Researcher: The target is a BLUF domain-containing protein from Gammaproteobacteria: MPLRAVAYASEATSGLSMDHVDDLARAAARFNFEAGVTGVLLYDGLRFLQYIEGPEDSINVVYSRILSARSHCEVIELGRGRVSGRFFPYWSMRLLWVDDSEIRSVARSNWDGLSRGGALRQLSLVVAPHLG

The starting binder is an antibody Fv: VH: QVQLQQSDAELVKPGASVKISCKASGYTFNFFFIHWVKQKPEQGLEWIGYINPYTGVTKYNEKFKGKATLTADKSSSTAYMQLNSLTSEDSAVYFCKMSNGHYWGQGTTLTVSS VL: DIVMTQSQKFMSTSLGNRVSVTCKASQNVYDDLAWFQQKPGQSPKTLIYSATSRASGVPDRFTGSGSGTDFTLTINNVQSEDLAEYFCQQDADYPFTFGGGTKLEIK

Predicted starting complex, target first:
């Protein structure tokens, strides 16, 4: 079964509370679990960066919901394409609170060709310290 | 509106420890990392590390591992830096800084004197 | 560690002039470069972040330029309140590092 992935960055809607962000992540995790989608969501207090992976039809459905969500705006697709395996297979959606420098480092990475461009390596380097 | 209020200047003896506080107001404390910076007049500015106040996750400049310990208290919106085994090389002004928005505390002067 | 070099430790100018403070990185820092102003006895104040973006409340006579390894803070129409020390900082790679500073004097 071919796997697809997409990554994007966005600006959080002003006035989101900590509890609201946690609730969004839990709701996303529940929906993504049913769709067979795994991924991570980075948040630095102002911006989101998300990477999702899974079956193509599932990715299309999940990403359409993301694009219509009211919790953010100014969505910029960083990249999409085929992946040979899951990079984050154990999480339907893992929310990680990160530094703004860390979102910038991931967003500016080379997302062309996804795994070939080195962006997923950079994402993994940012994710690891925050897993605890 | 956003304010980072640091604890008062400290005068301490070599070998002691100190704990510098940084109390945040005017924003949601858990949303933004707190960074710590050391300033010596002739040696400039050095980044010490950061703390994620929500998770407690820290990262340190290697030069300060074992010297500095960063903690945070969500209930009081306060970040802390403890400096151990003080020597005269630790005499400096120490700043806390909010990530995003780039707000700085007023600084805490530490003097280590025999 | 990435070394940030501000080659001019002191600069002197007159009111109304244009001055440029430079900062060079020992390796690529992309646009992850901030400029701070520090007046005597005060904490630093962020002027510029992401190489070119002015922080809130900073006059438009302050401009940041450059990317990669070479960066410039330009102060147009220098005012008396611009008497300060100016530092660059990179936050592209750990540890984050600062330039040595440039003190601006007004004749």
């Amino acid at each position: 079964m071919p796997l697809r992935a997409v990554a994007y960055a966005s600006e959080a809607t002003s006035g989101l509370s900590m509890d609201h962000v946690d609730d969004l992540a839990r709701a996303a995790a529940r929906f993504n679990f049913e769709a067979g989608v795994t991924g991570v969501l980075l948040y630095d207090g102002l911006r989101f960066l998300q990477y999702i992976e899974g079956p193509e039809d599932s990715i299309n459905v999940v990403y359409s919901r993301i694009l219509s969500a009211r919790s953010h705006c100014e969505v910029i697709e960083l990249g999409r394409g085929r992946v040979s395996g899951r990079f984050f297979p154990y999480w339907s959606m893992r929310l990680l609170w990160v530094d703004d420098s860390e979102i910038r480092s991931v967003a500016r990475s080379n997302w062309d060709g996804l795994s070939r461009g080195g962006a997923l390596r950079q994402l993994s380097l940012v994710v690891a310290p925050h897993l605890g | 509106q956003v304010q980072l209020q640091q604890s008062d200047a400290e005068l301490v003896k070599p070998g002691a420890s100190v704990k510098i506080s940084c109390k945040a107001s005017g924003y949601t404390f858990n949303f933004f990392f707190i960074h710590w910076v050391k300033q010596k007049p002739e040696q400039g500015l050095e980044w010490i590390g950061y703390i994620n106040p929500y998770t407690g996750v820290t990262k340190y400049n290697e030069k300060f591992k074992g010297k500095a310990t960063l903690t945070a208290d969500k209930s009081s919106s306060t970040a802390y830096m403890q400096l151990n085994s003080l020597t005269s090389e630790d005499s400096a002004v120490y700043f806390c800084k909010m990530s995003n928005g780039h707000y700085w505390g007023q600084g805490t002067t530490l003097t280590v004197s025999s | 560690d990435i070394v940030m070099t501000q080659s001019q430790k002191f600069m002197s100018t007159s009111l109304g002039n244009r001055v440029s403070v430079t900062c060079k990185a020992s390796q690529n820092v992309y646009d992850d470069l901030a400029w701070f102003q520090q007046k005597p006895g005060q904490s630093p104040k962020t002027l510029i972040y992401s190489a070119t973006s002015r922080a809130s409340g900073v006059p438009d006579r302050f401009t940041g330029s450059g990317s990669g390894t070479d960066f410039t803070l330009t102060i147009n129409n220098v005012q008396s309140e611009d008497l300060a020390e100016y530092f660059c900082q990179q936050d592209a790679d750990y540890p984050f590092t600062f330039g040595g500073g440039t003190k601006l004097e007004i004749k």

What does the site look like?

Modeller: Target Met18, Leu46 and Trp97 offer hydrophobic surface. A loop carrying Val98 and Asp99 leads into a charged helix with Asp100, Glu102, Arg104 and Arg108. H: and L: mark the binder's heavy and light chains, each numbered sequentially; unprefixed residues are the target's. Every structure and every gain, loss or tie is computed, not measured.

Researcher: H:Val57 grazes Pro129 and His130, H:Asn100 hydrogen-bonds to Asp44's backbone and contacts Leu46 and Asp100, and L:Tyr30 lies against Arg108. Weaker or stronger with H:V57W/H:N100M/L:Y30D?

Modeller: Predicted much weaker, with no reliable pose. Methionine cannot replace asparagine's side-chain hydrogen bond, though any of the mutations could be responsible.

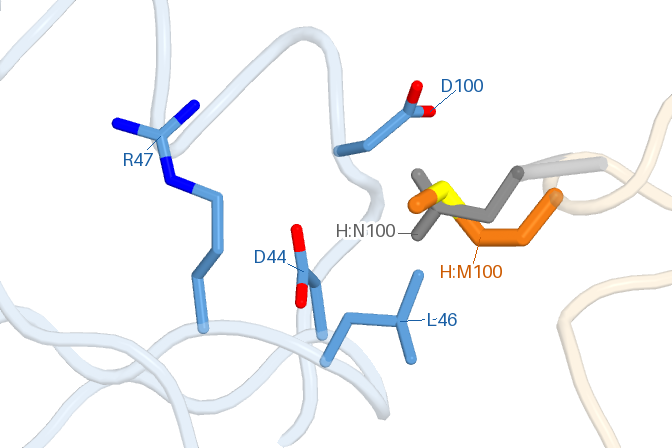
H:N100M near target Asp44, Leu46 and Asp100, with the old side chain gray, the new one orange and the target blue. These views use one predicted model apiece and draw its polar contacts as dashes; some don't hold up in repeat predictions, and the text doesn't count them.

Researcher: H:Tyr54 touches Met18 and Trp97 and hydrogen-bonds to Asp22, L:Asp91 pairs with Arg104, and L:Tyr94 hydrogen-bonds to Glu102. Is H:Y54D/L:D91R/L:Y94F a stronger binder?

Modeller: No, it is predicted to bind about as well. H:Asp54 keeps only Met18, L:Arg91 forms salt bridges with Asp99 and Asp100 instead, and L:Phe94 rests against Glu102. Gains and losses may cancel.

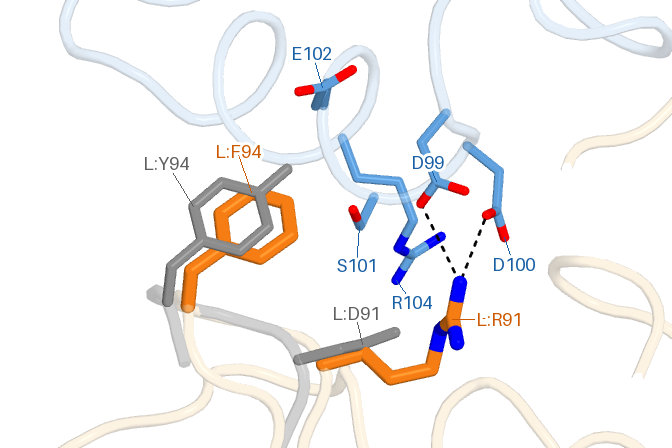
L:D91R/L:Y94F beside target Asp99, Asp100, Glu102 and Arg104.

Researcher: L:Asp32 forms salt bridges with Arg104 and Arg108. What happens to binding with L:D32P?

Modeller: It likely falls sharply, and the pose becomes uncertain. Proline removes the charge facing those arginines and may also distort the loop.

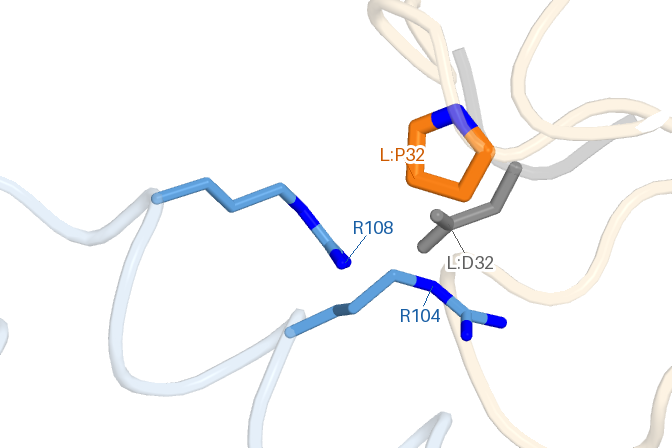
L:D32P beside target Arg104 and Arg108.

Researcher: H:Phe33 covers Trp97, Val98, Asp99 and His130. Does H:F33D/H:V57I/L:D32E, which also alters the light touch on His130 and the arginine pairing, gain or lose affinity?

Modeller: It is predicted to lose a great deal, with no dependable pose. Aspartate at H:33 would trade packing for a negative charge near Asp99, a plausible but unisolated cause.

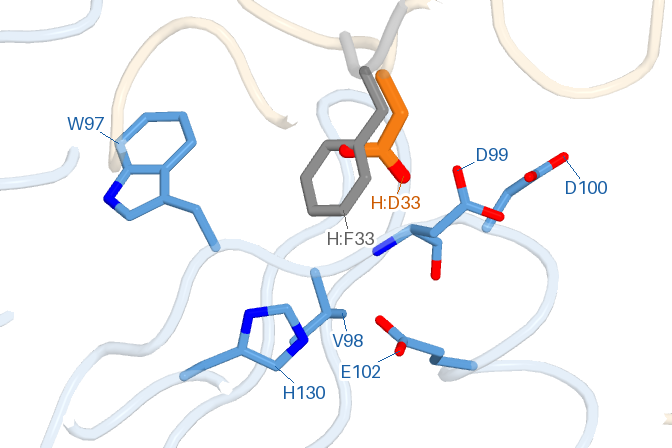
H:F33D, laid onto the earlier design's pose, near target Trp97, Val98 and Asp99.

Researcher: H:Phe31 contacts Leu16, Ser17, Met18 and Trp97. Weaker or stronger with H:F31L/H:F33D/L:Y30E, replacing it and the rings against Val98 and Arg108?

Modeller: Weaker in the prediction, and not confidently placed. Glutamate could complement Arg108, but the lost aromatic packing may outweigh that.

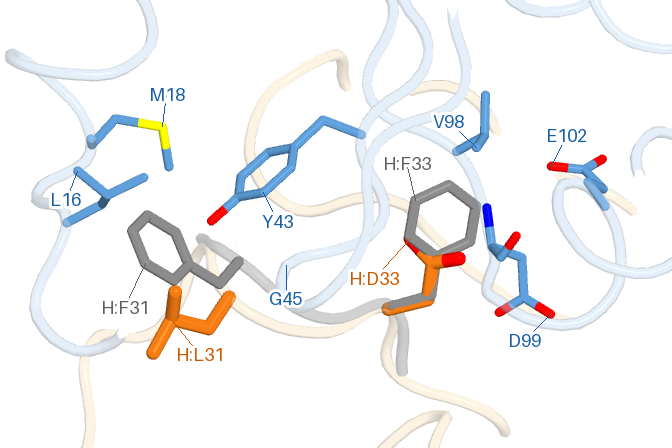
H:F31L/H:F33D, laid onto the earlier design's pose, near target Met18, Val98 and Asp99.

Researcher: L:D91E lengthens the acid paired with Arg104. Is it a stronger binder?

Modeller: No, it is modelled as weaker, without a trustworthy pose. The charge is unchanged, so the extra methylene probably fits poorly.

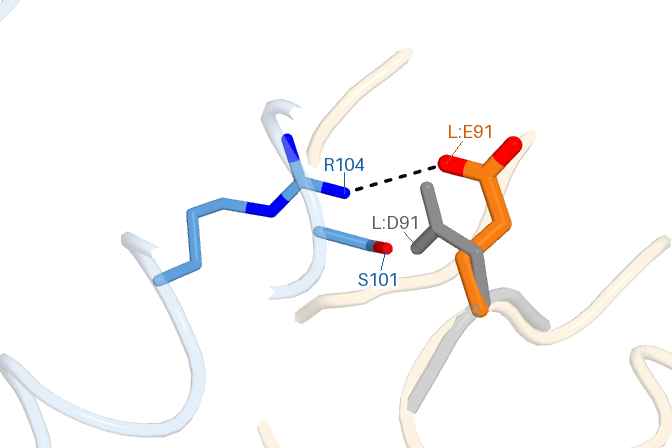
L:D91E beside target Ser101 and Arg104.

Researcher: What happens with H:F31I/H:F33Y/L:Y30I, changing the rings against Met18, Val98 and Arg108 respectively?

Modeller: Binding likely goes down, and no clear pose emerges. Branched isoleucines may fit poorly where flat rings sit, or the added hydroxyl may crowd the target loop.

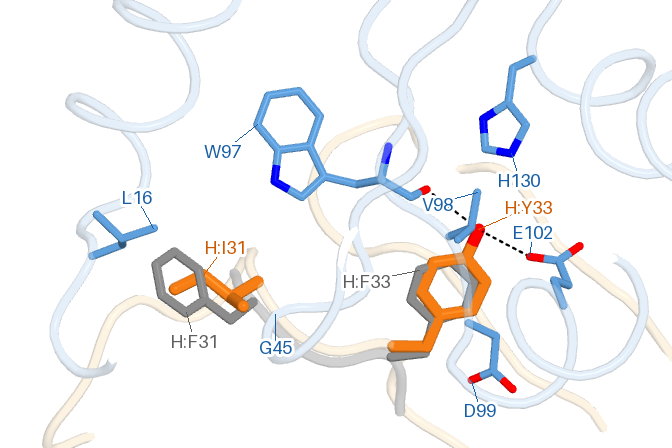
H:F31I/H:F33Y near target Leu16, Trp97, Val98 and Asp99.

Researcher: H:Tyr50 touches Asp99 and, like L:Tyr94, hydrogen-bonds to Glu102; L:Ala92 brushes Arg108. Does H:Y50L/L:A92Y/L:Y94R gain or lose affinity?

Modeller: It loses predicted affinity, and its placement is uncertain. Both hydroxyls serving Glu102 disappear, and arginine may not compensate.

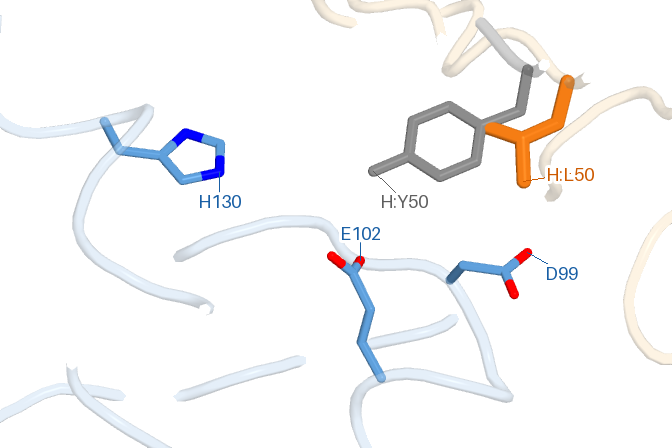
H:Y50L near target Asp99, Glu102 and His130.

Researcher: L:Y94F alone removes that tyrosine's hydrogen bond to Glu102. Weaker or stronger?

Modeller: Predicted stronger, so it becomes the running best. L:Phe94 and H:Tyr50 pack against Glu102, L:Phe96 meets Ser101, and L:Asp91 adds a backbone hydrogen bond with Arg104. Dropping the hydroxyl may let the helix settle better. This also suggests that H:Y54D/L:D91R together offset the benefit earlier.

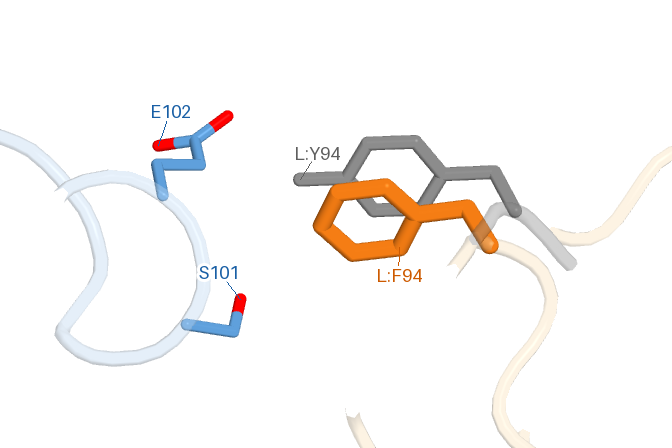
L:Y94F beside target Ser101 and Glu102.

Researcher: Building on that, H:Phe32 contacts Gly45 and Leu46, H:Tyr54 meets Met18 and Asp22, and L:Asp91 holds Arg104 while lying near the like-charged Asp100. Is H:F32I/H:Y54N/L:D91Q stronger?

Modeller: No, it is expected to be weaker, with no convincing pose. Glutamine would relieve the repulsion but forfeit the salt bridge, and aromatic surface goes too.

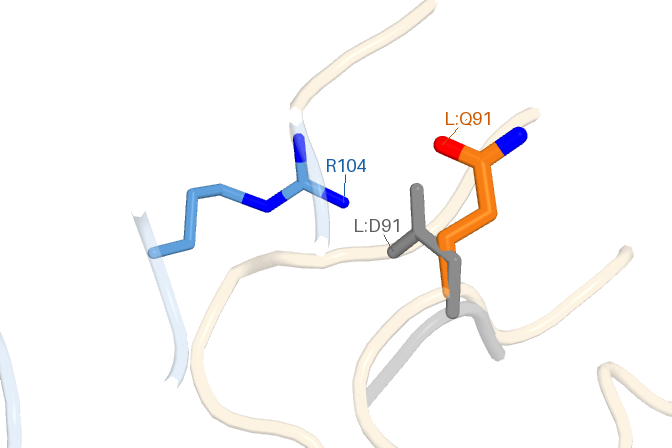
L:D91Q beside target Arg104.

Researcher: H:Phe33 still covers Trp97 through Asp99 and His130, L:Tyr30 meets Arg108, and L:Phe96 touches Ser101. What happens with H:F33L/L:Y30G/L:F96Y?

Modeller: Binding likely drops steeply, leaving the pose unresolved. Glycine offers Arg108 no side chain to lean on, but the other mutations may also contribute.

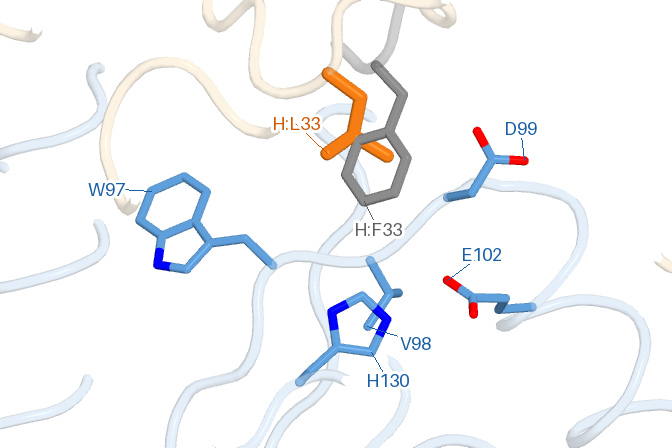
H:F33L near target Trp97, Val98, Asp99 and His130.

Researcher: H:Phe31 now rests on Leu16, Ser17 and Met18. Does H:F31Y gain or lose affinity against the running best?

Modeller: Neither; predicted affinity is conserved, and the mutation is not kept. Tyrosine hydrogen-bonds to the backbones of Leu16 and Met18, perhaps only repaying the cost of shedding water.

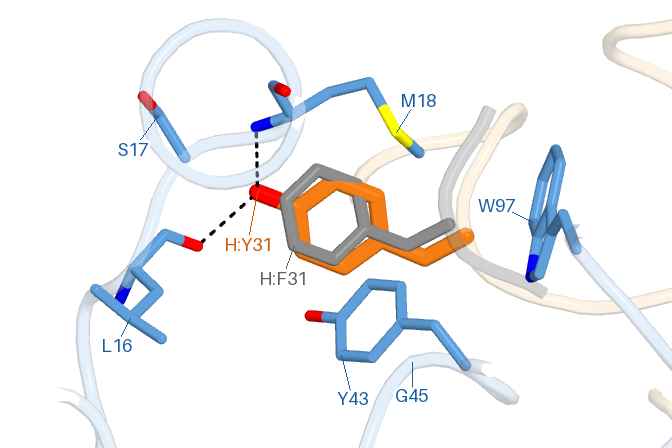
H:F31Y beside target Leu16, Ser17 and Met18.

Researcher: H:Val57 touches His130, H:Asn100 bonds to Asp44's backbone, and L:Asp91 pairs with Arg104. Weaker or stronger with H:V57T/H:N100V/L:D91G?

Modeller: Weaker by prediction, with no settled pose. Valine and glycine cannot make those polar side-chain contacts, which may explain it.

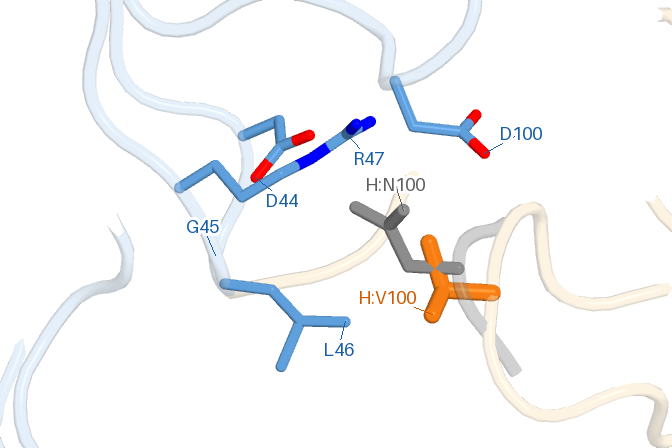
H:N100V near target Asp44, Leu46 and Asp100.

Researcher: H:Phe31 sits by Met18, H:Phe33 covers the Val98 loop, and H:His102 has no consistent target contact. Is H:F31Y/H:F33I/H:H102R stronger?

Modeller: Yes, it is predicted stronger and becomes the running best. H:Tyr31 now lies against Met18, Asp44, Gly45 and Trp97 and hydrogen-bonds to Val98's backbone. H:Ile33 keeps Val98 and Asp99, while H:Phe32 loses Leu46. The smaller isoleucine may let tyrosine reach this new position, though H:Arg102, still without steady contact, could act indirectly.

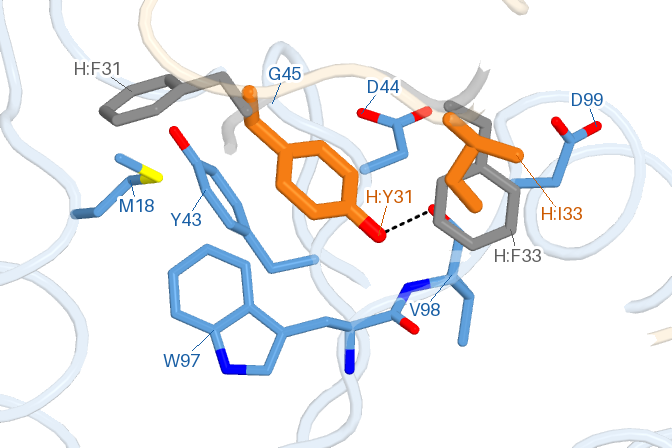
H:F31Y/H:F33I among target Met18, Asp44, Gly45, Trp97, Val98 and Asp99.

Researcher: What happens if H:Y31F then removes the hydroxyl bonded to Val98's backbone?

Modeller: Binding likely goes down a long way. The ring keeps its packing partners but loses the hydrogen bond. The hydroxyl therefore appears crucial here, although adding it made little difference alongside H:Phe33 and H:His102.

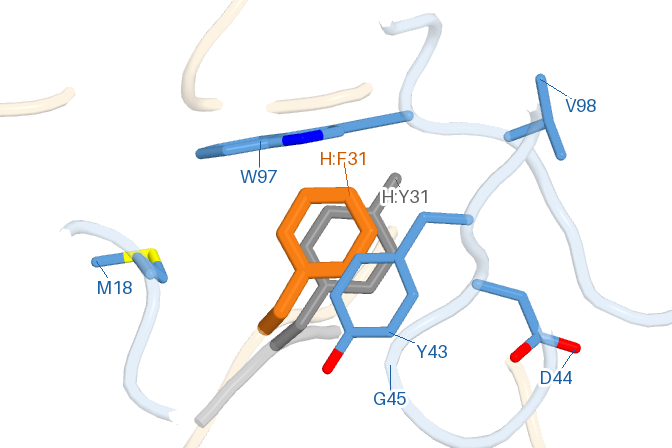
H:Y31F near target Met18, Trp97 and Val98.

Researcher: In the running best, H:Tyr54 touches Met18, L:Tyr30 Arg108, and L:Phe96 Ser101. Does H:Y54F/L:Y30H/L:F96H gain or lose affinity?

Modeller: It gains substantially in predicted affinity and is kept. H:Phe54 and L:His30 retain their partners, while L:His96 hydrogen-bonds to Ser101. H:Asn30 also reaches Ser17, and L:Asp91 meets Ser101. A polar ring plausibly suits serine better, but no mutant separates these mutations.

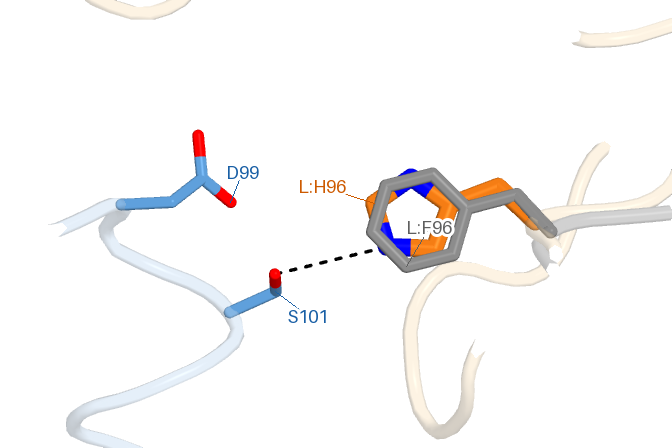
L:F96H near target Asp99 and Ser101.

Researcher: Which design is best overall?

Modeller: That one, carrying H:F31Y/H:F33I/H:Y54F/H:H102R/L:Y30H/L:Y94F/L:F96H. Its interface is confidently modelled, and its predicted binding is far stronger than the start's: VH: QVQLQQSDAELVKPGASVKISCKASGYTFNYFIIHWVKQKPEQGLEWIGYINPFTGVTKYNEKFKGKATLTADKSSSTAYMQLNSLTSEDSAVYFCKMSNGRYWGQGTTLTVSS VL: DIVMTQSQKFMSTSLGNRVSVTCKASQNVHDDLAWFQQKPGQSPKTLIYSATSRASGVPDRFTGSGSGTDFTLTINNVQSEDLAEYFCQQDADFPHTFGGGTKLEIK

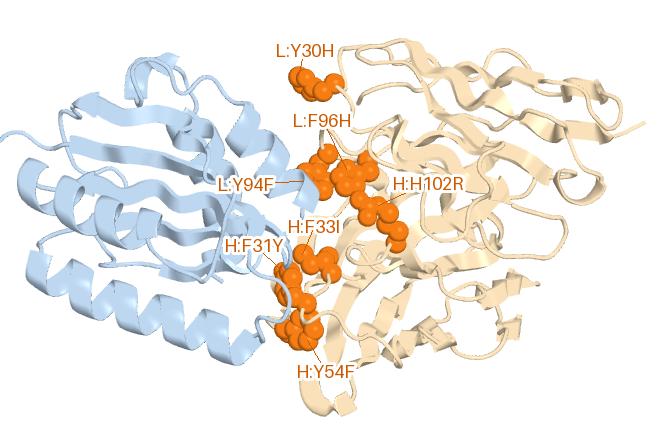
The final complex, with the target pale blue, the binder pale orange and side chains that differ from the start as orange spheres.

Researcher: What does this target want from a binder?

Modeller: The predictions favor tyrosine at H:31, packing by Met18 and Trp97 and bonding to Val98's backbone, alongside a compact hydrophobic residue such as isoleucine at H:33. The best model has a ring at H:54 against Met18, with H:His35 and H:Tyr50 hydrogen-bonding to Asp99 and Glu102. Along the helix, the predictions favor aspartates at L:32 and L:91 for the arginines, phenylalanine at L:94 against Glu102 and, less certainly, histidines at L:30 by Arg108 and L:96 by Ser101.

They argue against proline at L:32, glutamate at L:91 and removing the H:31 hydroxyl once it reaches Val98. Aspartate at H:33, non-aromatic residues at L:30 and replacing H:Asn100 also look unfavorable, though those appear only in combination with other mutations.